# Fitting a nanobody to a phage tail terminator

How should a binder cover a surface that is partly oily and partly charged? This site on the tail terminator of an unclassified Zierdtviridae phage mixes leucines and a proline with aspartates, lysine and arginine, spread over helices, loops and a short strand. Burying nonpolar groups is generally favorable, while taking water away from polar groups carries a cost that new partners must repay.

The target sequence, which may be one domain of the protein: MSEWHGAPYPDFEKVVGTLLRPLVAYDEHIGNFLVAGYDQIAATMEEGTPFITILKRGGPIDPDDFTAYPLIEVSCWGKSRPVAVKAETDVLGLMMSAAATEVDGALIDSVEDLTGSEEVNLENPDDRCVTRMFRLGFRPQYPD

The starting binder, a nanobody of 112 residues: EVQLVESGGGLVQAGGSLRLSCVASGITDGLDFMAWYRQPPGNERDWVATILGSNTAYADSVKGRFTVSRDNAKNTLYLQMNSLEPEDTATYYCWDVNREIWGQGTLVTVSS

Backbone model:
Amino acid sequence: MSEWHGAPYPDFEKVVGTLLRPLVAYDEHIGNFLVAGYDQIAATMEEGTPFITILKRGGPIDPDDFTAYPLIEVSCWGKSRPVAVKAETDVLGLMMSAAATEVDGALIDSVEDLTGSEEVNLENPDDRCVTRMFRLGFRPQYPD
Amino acid sequence: EVQLVESGGGLVQAGGSLRLSCVASGITDGLDFMAWYRQPPGNERDWVATILGSNTAYADSVKGRFTVSRDNAKNTLYLQMNSLEPEDTATYYCWDVNREIWGQGTLVTVSS
């Protein structure tokens, strides 16, 4: 391979997006908040279905073995608290099932639930958003 | 060409059981990340269960009643559905998440 250039880590948000993709009906109901934008999230909530956003919030690389430990914020948006909470319950179950598995060509070494559920205050009090922070572990990925 | 074919759907009374099968063809590197979805009449698809490596995850509405499993020798994914309720009426689809391939679905009707 002649194009090896940069960090040997996957796109963490894409990997988590693939892992959680089963939880929504359409590709347009899951994604990075900065890409999706609030207008798309709001439109999905008006349909009565949840939206799932995924955002990397940093996280260190271990200097000894170069395992990356990204902090991944997963937020579940819904037109009611039951809708948002149901989505978050499903997120938790699927995320915690992913340790020592391969998703989108990337081995997920570990998954840790860091914060538990936290509700986010929104300008429209009818719209609900619950969020949870995970720490994942990814060893450097080299081509075989 | 990779194809997924579901079978085992039918009409069953509430409290009954069914076992759905999803046979994969054209796959050489296994069924690593598979999911079951269902689409109730007139509604959006809803996630049911996922098998990922040796791990499983379930939607709360089916947990304890449904079991997903895999037979690697037959390239087949199963969904055992017990204690069926009218609300489980839907077309059930299997899905290869990494390859983004869906089957054509099998109809399950649960009568009161």
């Amino acid at each position: 391979m002649s194009e090896w250039h940069g960090a040997p880590y996957p796109d963490f948000e894409k990997v988590v997006g693939t892992l959680l993709r089963p939880l929504v009906a359409y590709d347009e109901h899951i994604g990075n908040f900065l890409v999706a934008g609030y207008d798309q999230i709001a439109a999905t909530m008006e349909e009565g279905t949840p939206f799932i956003t995924i955002l990397k919030r940093g996280g260190p690389i271990d200097p000894d073995d170069f395992t990356a430990y990204p902090l991944i914020e997963v937020s579940c948006w819904g037109k009611s608290r039951p809708v948002a909470v149901k989505a978050e319950t499903d997120v938790l179950g699927l995320m915690m099932s992913a340790a020592a598995t391969e998703v989108d060509g990337a081995l997920i070494d570990s998954v840790e639930d860091l914060t538990g559920s936290e509700e986010v205050n929104l300008e429209n009090p009818d719209d609900r958003c619950v969020t949870r922070m995970f720490r994942l572990g990814f060893r450097p990925q080299y081509p075989d | 060409e990779v194809q997924l074919v579901e079978s085992g759907g039918g009409l069953v009374q509430a409290g009954g059981s069914l076992r759905l099968s999803c046979v994969a063809s054209g796959i050489t590197d296994g069924l690593d990340f598979m999911a079951w979805y269902r689409q109730p009449p007139g509604n959006e698809r809803d996630w049911v269960a996922t098998i990922l490596g040796s791990n499983t995850a379930y939607a709360d509405s089916v947990k304890g009643r449904f079991t997903v499993s895999r037979d690697n020798a037959k390239n087949t994914l199963y969904l055992q559905m017990n204690s069926l309720e009218p609300e489980d009426t839907a077309t059930y689809y299997c899905w290869d998440v990494n390859r983004e391939i869906w089957g054509q679905g099998t109809l399950v009707t649960v009568s009161s």

All structures and binding outcomes here are computed, and none comes from an assay. Residues are numbered sequentially along each chain, without an antibody numbering scheme. Each candidate is made from the best design so far, called the template, and compared with it.

## The helical face

At the start, the binder's F33, A35, Y37, W47, W95 and V97 gather around the target's P22. The binder's CDR2 loop lies along the target's helix from L94 to A98.

Is the T50A + V97I candidate predicted to bind more tightly than the starting template? No, predicted binding is far weaker. In the template, the binder's T50 rests against the target's L94, and V97 against the target's P22. The candidate cannot be placed on the target with confidence, so there are no new contacts to inspect. Alanine may leave a gap or isoleucine may crowd the proline, but the pair does not separate these possibilities. Neither mutation is kept.

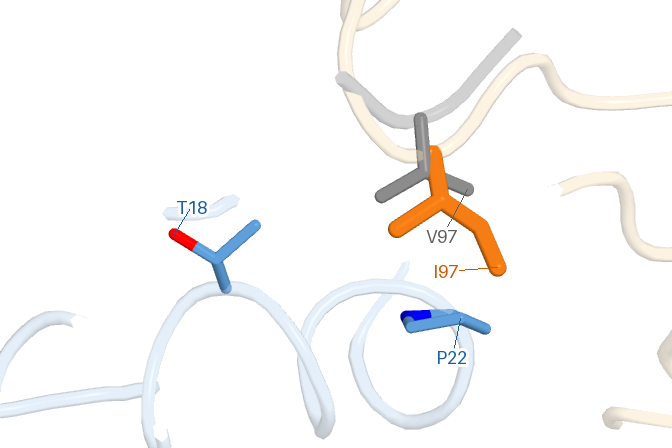
The binder's V97I near the target's T18 and P22, with the old side chain in gray, the new one in orange and target residues in blue. The close-ups each come from a single predicted structure, whose polar contacts are dashed; a bond that most other predictions lack is treated as absent in the text.

Imagine a binder that differs from the template only by A57V. How would its affinity compare? It is predicted to be higher. The binder's A57 touches the target's L94, and valine holds that contact while reaching G93. Glycine has no side chain, so it plausibly leaves room on the helix for a compact, branched neighbor. Although the binder's L52 loses touch with the target's V103, this candidate becomes the template.

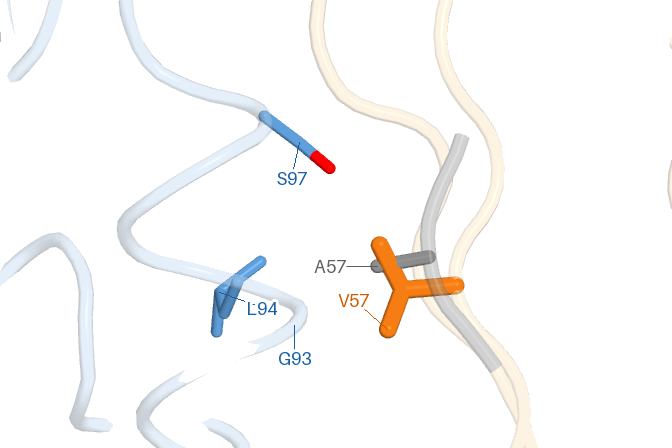
A57V on the binder, beside the target's G93, L94 and S97.

How does F33V + N55T stack up against the template? It is roughly level in predicted binding. The binder's F33, in CDR1, covers the target's L19, P22 and V103, whereas valine only grazes T101, E102 and V103. The binder's N55 hydrogen-bonds to the backbone of the target's S97, which threonine merely brushes. Two new contacts may compensate: binder L52 with target S97, and binder V97 with target T18. The template is unchanged.

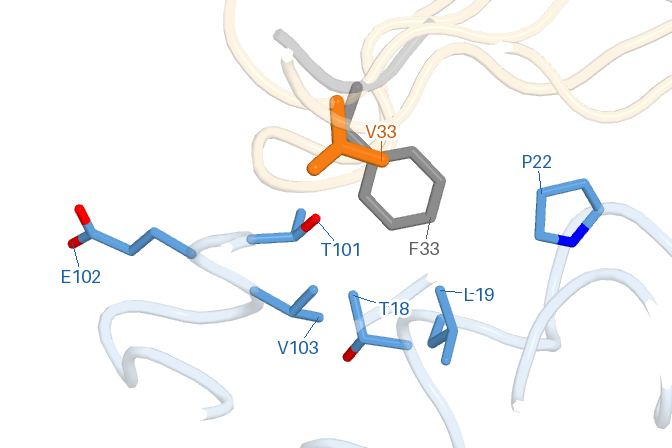
The binder's F33V, with target residues T18, L19, P22 and T101 to V103.

Suppose someone swaps in V57F. Would that be an upgrade? No, it is a predicted downgrade. The ring retains valine's contacts with the target's G93 and L94 and extends to S97. The binder also gains a hydrogen bond from Y37 to the target's R21, and a contact from D60 to the target's K86. However, the binder's T50 comes away from L94, suggesting that the larger side chain props its neighbor off the helix. V57 stays.

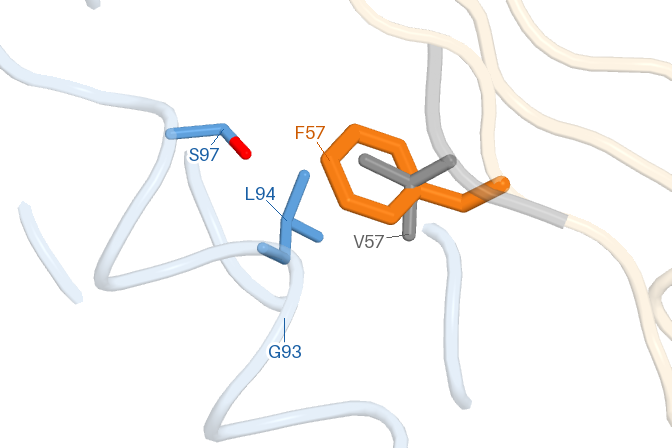
V57F on the binder, next to the target's G93, L94 and S97.

What would F33S + Y58I do to complex formation? It is predicted to leave it about the same. Serine gives up the binder F33's contacts with the target's L19, P22 and V103 and only skims E102. Binder position 58 has no lasting contact with either side chain. The binder's Y37 loses its hold on the target's P22, but its D46 forms a salt bridge with the target's K86 and its L52 reaches L19. These exchanges may roughly cancel, and neither mutation is carried forward.

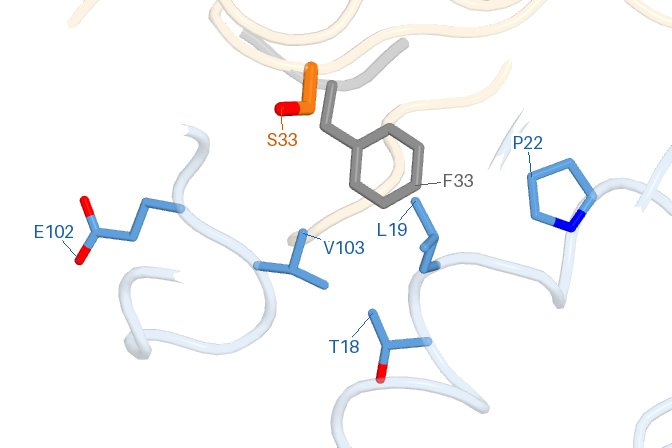
The binder's F33S, shown with the target's L19, P22, E102 and V103.

Is the V57M candidate expected to bind more tightly than the template? No, predicted binding is weaker. Methionine touches the target's G93 and L94, as valine does, and stretches to D90. The binder's D60 meets the target's K86, while its E44 approaches the like charge of the target's E47. As with phenylalanine, the binder's T50 loses L94. The repeat supports the inference that a large side chain at 57 disturbs the neighboring fit, and V57 remains.

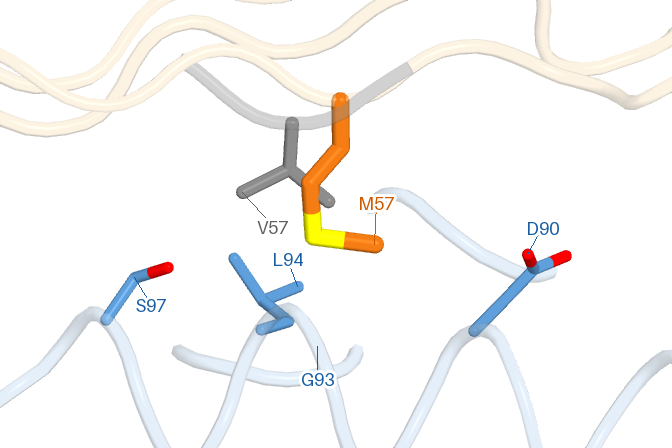
V57M on the binder, along the target's D90, G93, L94 and S97.

## Between the helices and the adjoining loop

Imagine changing the template by T50M + N98E. How would affinity compare? It is predicted to be higher. The binder's T50 touches only the target's L94, but methionine spans both L94 and P22, linking the two helical stretches. In CDR3, the binder's N98 hydrogen-bonds to the backbone of the target's E102 and D104. Glutamate keeps only the D104 bond and sits near that residue's negative charge.

Elsewhere, the binder's E100 nears the target's acidic D27, and its F33, W47 and N55 each give up some packing. The nonpolar bridge is the more obvious chemical benefit, but neither mutation is tested alone, so the credit cannot be assigned. Both enter the template.

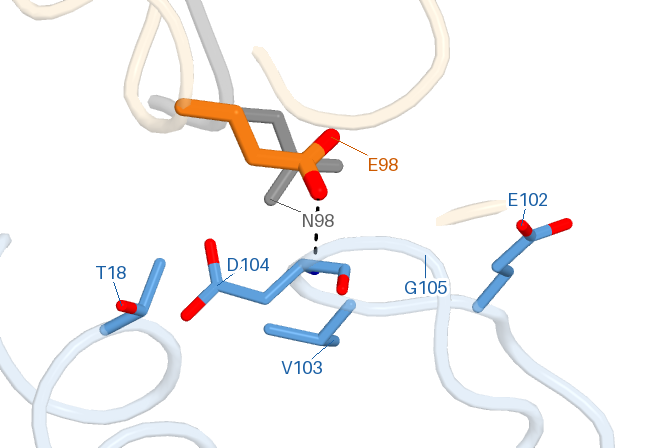
The binder's N98E, near the target's E102, V103, D104 and G105.

How does M50I stack up against this template? It comes out ahead in predicted binding. Isoleucine touches the same target residues as methionine, P22 and L94, while the binder's F33 gains contact with the target's T18 and V103. A shorter, stiffer side chain may fill the space more neatly and let the nearby ring settle. I50 joins V57 and E98 in the template.

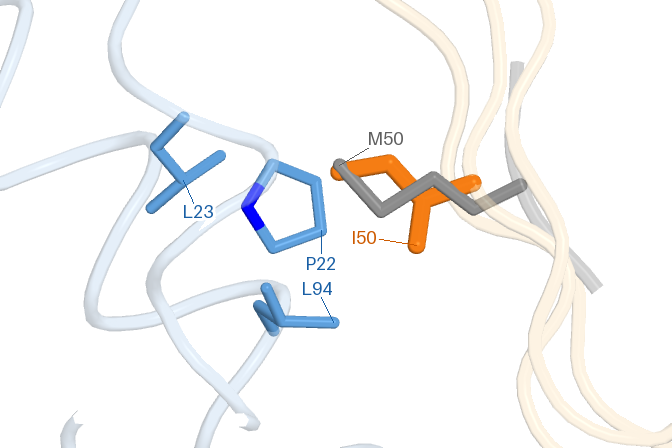
M50I on the binder, among the target's P22, L23 and L94.

Suppose someone swaps in L52M + V57A. Is that an upgrade? No, it is predicted to be a large downgrade. At binder position 52, methionine preserves leucine's contacts with the target's L19, A98 and T101. Alanine at 57 loses valine's hold on the target's L94, and the binder's E44 no longer lies against the target's Y26. The loss at 57 agrees with the earlier gain from A57V, though methionine may share the blame. The template keeps L52 and V57.

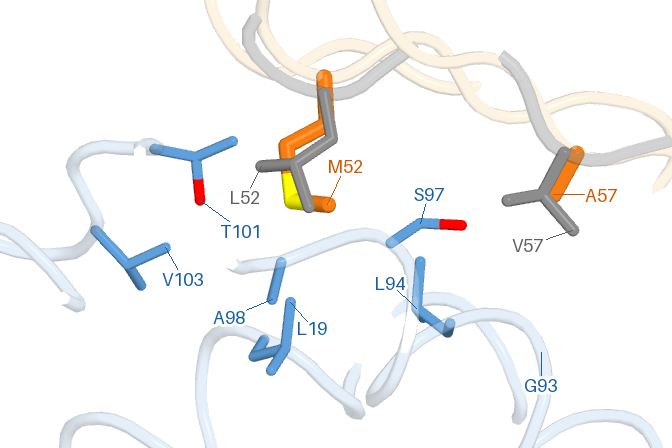
The binder's L52M + V57A, with the target's L19, L94, A98 and T101.

What would F33V + I50A do to complex formation? It is predicted to be strongly disfavored. In the template, the binder's F33 covers the target's T18, L19, P22 and V103, and I50 bridges P22 and L94. With both shortened, no reliable bound arrangement emerges. F33V was tolerated alongside N55T on an earlier template, whereas both candidates with alanine at 50 fare badly. That casts suspicion on position 50 without isolating it. Both mutations are dropped.

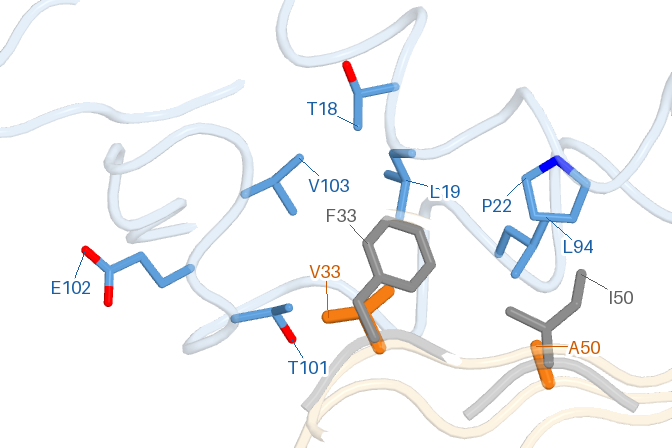
F33V + I50A on the binder, facing the target's T18, L19, P22, L94 and V103.

## CDR2 and its neighbors

Is the L52I candidate predicted to bind more tightly than the template? No, predicted binding is essentially unchanged. The binder's leucine touches the target's L19, A98 and T101. Isoleucine keeps T101 and trades the others for S97, while the binder's I50 picks up the target's L23. This spot appears to accept either shape of branched side chain, and L52 is retained.

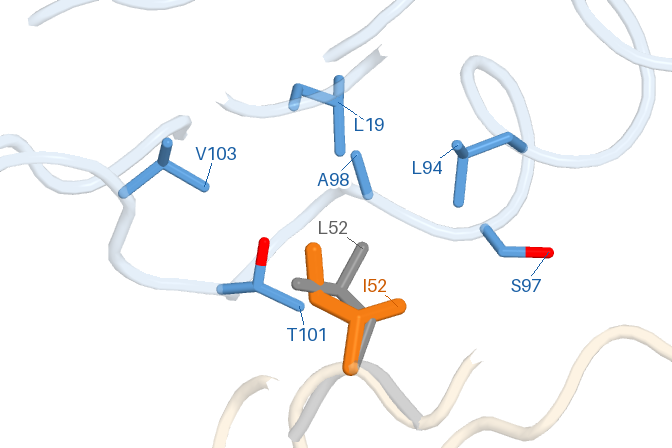
The binder's L52I, with the target's L19, S97, A98 and T101.

Imagine a binder that differs only by I50D. How would its affinity compare? It is predicted to be far lower. The binder's I50 sits between the target's P22 and L94, and the aspartate candidate finds no convincing position on the target. A carboxylate here would probably have to shed water with no compensating partner among these nonpolar side chains. The template stands.

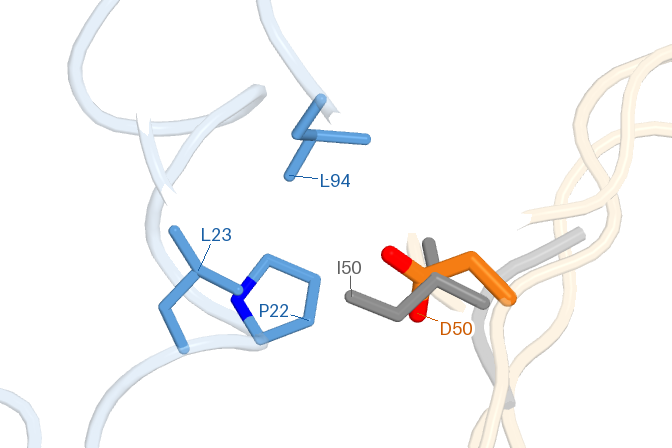
The binder's I50D variant laid onto the template's pose, beside the target's P22, L23 and L94.

How does I50R stack up against the template? It falls far behind in predicted binding. Again the binder's bridge between the target's P22 and L94 gives way to an uncertain placement. Arginine is long as well as charged, so crowding may add to the cost of burial. Since both signs of charge fare badly, the likely requirement is a neutral side chain. I50 stays.

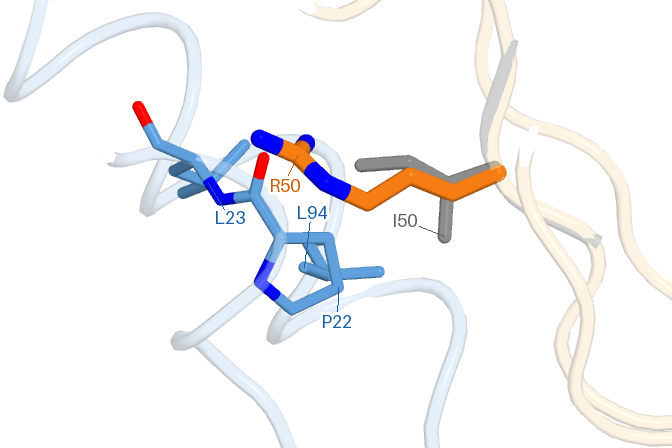
The binder's I50R variant superimposed on the template's pose, with the target's P22, L23 and L94.

Suppose someone swaps in N55Y. Would that be an upgrade? No, the prediction is a large downgrade. Tyrosine still lies against the target's S97 but lacks the backbone hydrogen bond made by the binder's asparagine. That bond is unlikely to be the whole explanation, since the earlier candidate with N55T also lacked it and held level. The bulky ring may fit poorly here, although the contacts do not establish this. N55 is kept.

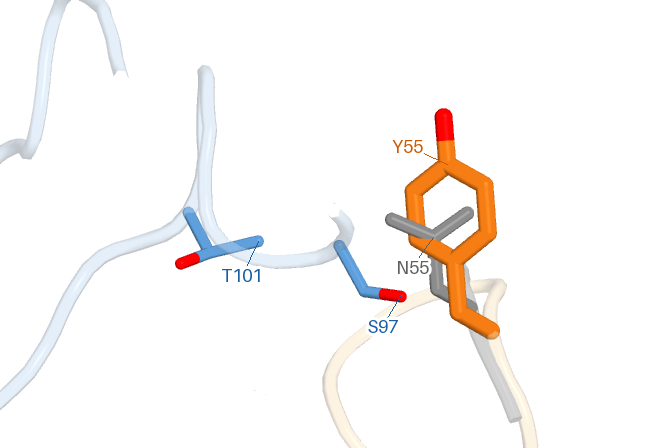
N55Y on the binder, near the target's S97 and T101.

What would I50L do to complex formation? It is predicted to be disfavored. Leucine still touches the target's P22 and L94, but the binder's F33 loses the target's V103 and its E44 loses packing against the target's Y26. Leucine and isoleucine are isomers, so the difference probably lies in shape: branching next to the backbone may seat the surrounding interface better. The template keeps I50.

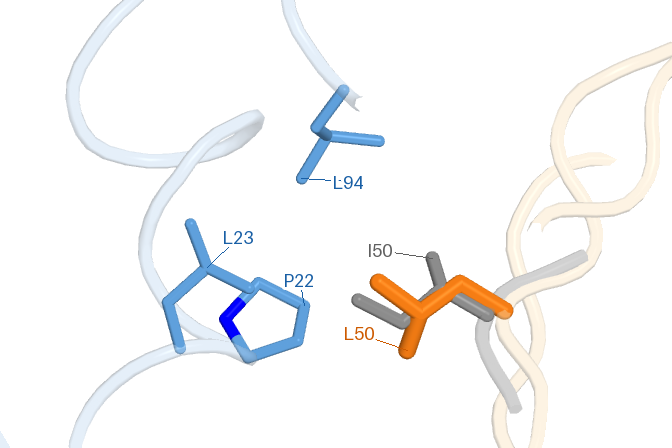
The binder's I50L, among the target's P22, L23 and L94.

Is F33M + N55S expected to bind more tightly than the template? No, predicted binding is weaker. Methionine at binder position 33 holds the target's L19 and P22 but misses T18 and V103, which phenylalanine reaches. Serine at 55 loses the hydrogen bond to the target's S97 and hardly meets it. Either loss could matter, though similar losses were tolerated on an earlier template, so the contacts give only a partial explanation. Neither mutation is kept.

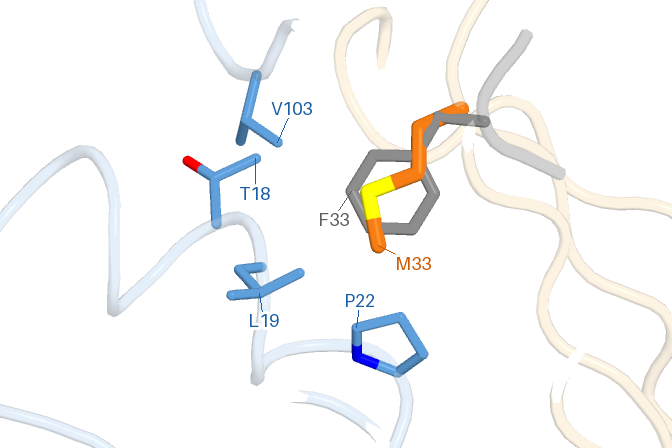
F33M on the binder, with the target's T18, L19, P22 and V103.

## The whole interface

The best design overall carries T50I + A57V + N98E. It is predicted to bind far better than the starting nanobody, and its interface is modelled with confidence.

Its sequence: EVQLVESGGGLVQAGGSLRLSCVASGITDGLDFMAWYRQPPGNERDWVAIILGSNTVYADSVKGRFTVSRDNAKNTLYLQMNSLEPEDTATYYCWDVEREIWGQGTLVTVSS

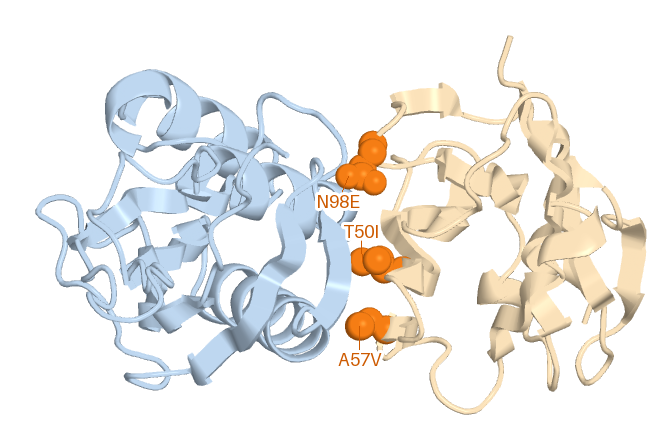
The whole final complex, with the target in pale blue, the binder in pale orange and the side chains that differ from the start as orange spheres.

The predictions favor a close nonpolar fit over the target's P22 and L94. Binder position 50 bridges them and does best with isoleucine, ahead of methionine and leucine. Position 57 does best with valine against L94, where alanine seems too small and phenylalanine and methionine too large. Position 52 accepts leucine or isoleucine.

Around this center, the binder's F33, Y37, W95 and V97 enclose the target's P22, and W47 covers L23 and D90. Of these, only F33 and V97 are varied, always with another mutation, so their individual requirements remain uncertain. At the rim, the binder's N55 hydrogen-bonds to the target's S97 backbone, and its E98 to the D104 backbone, though glutamate has no demonstrated benefit of its own.

The predictions argue against charge at binder position 50, against tyrosine at 55 and, less directly, against alanine at 50. They favor side chains that fill the available space while leaving their neighbors in contact with the target.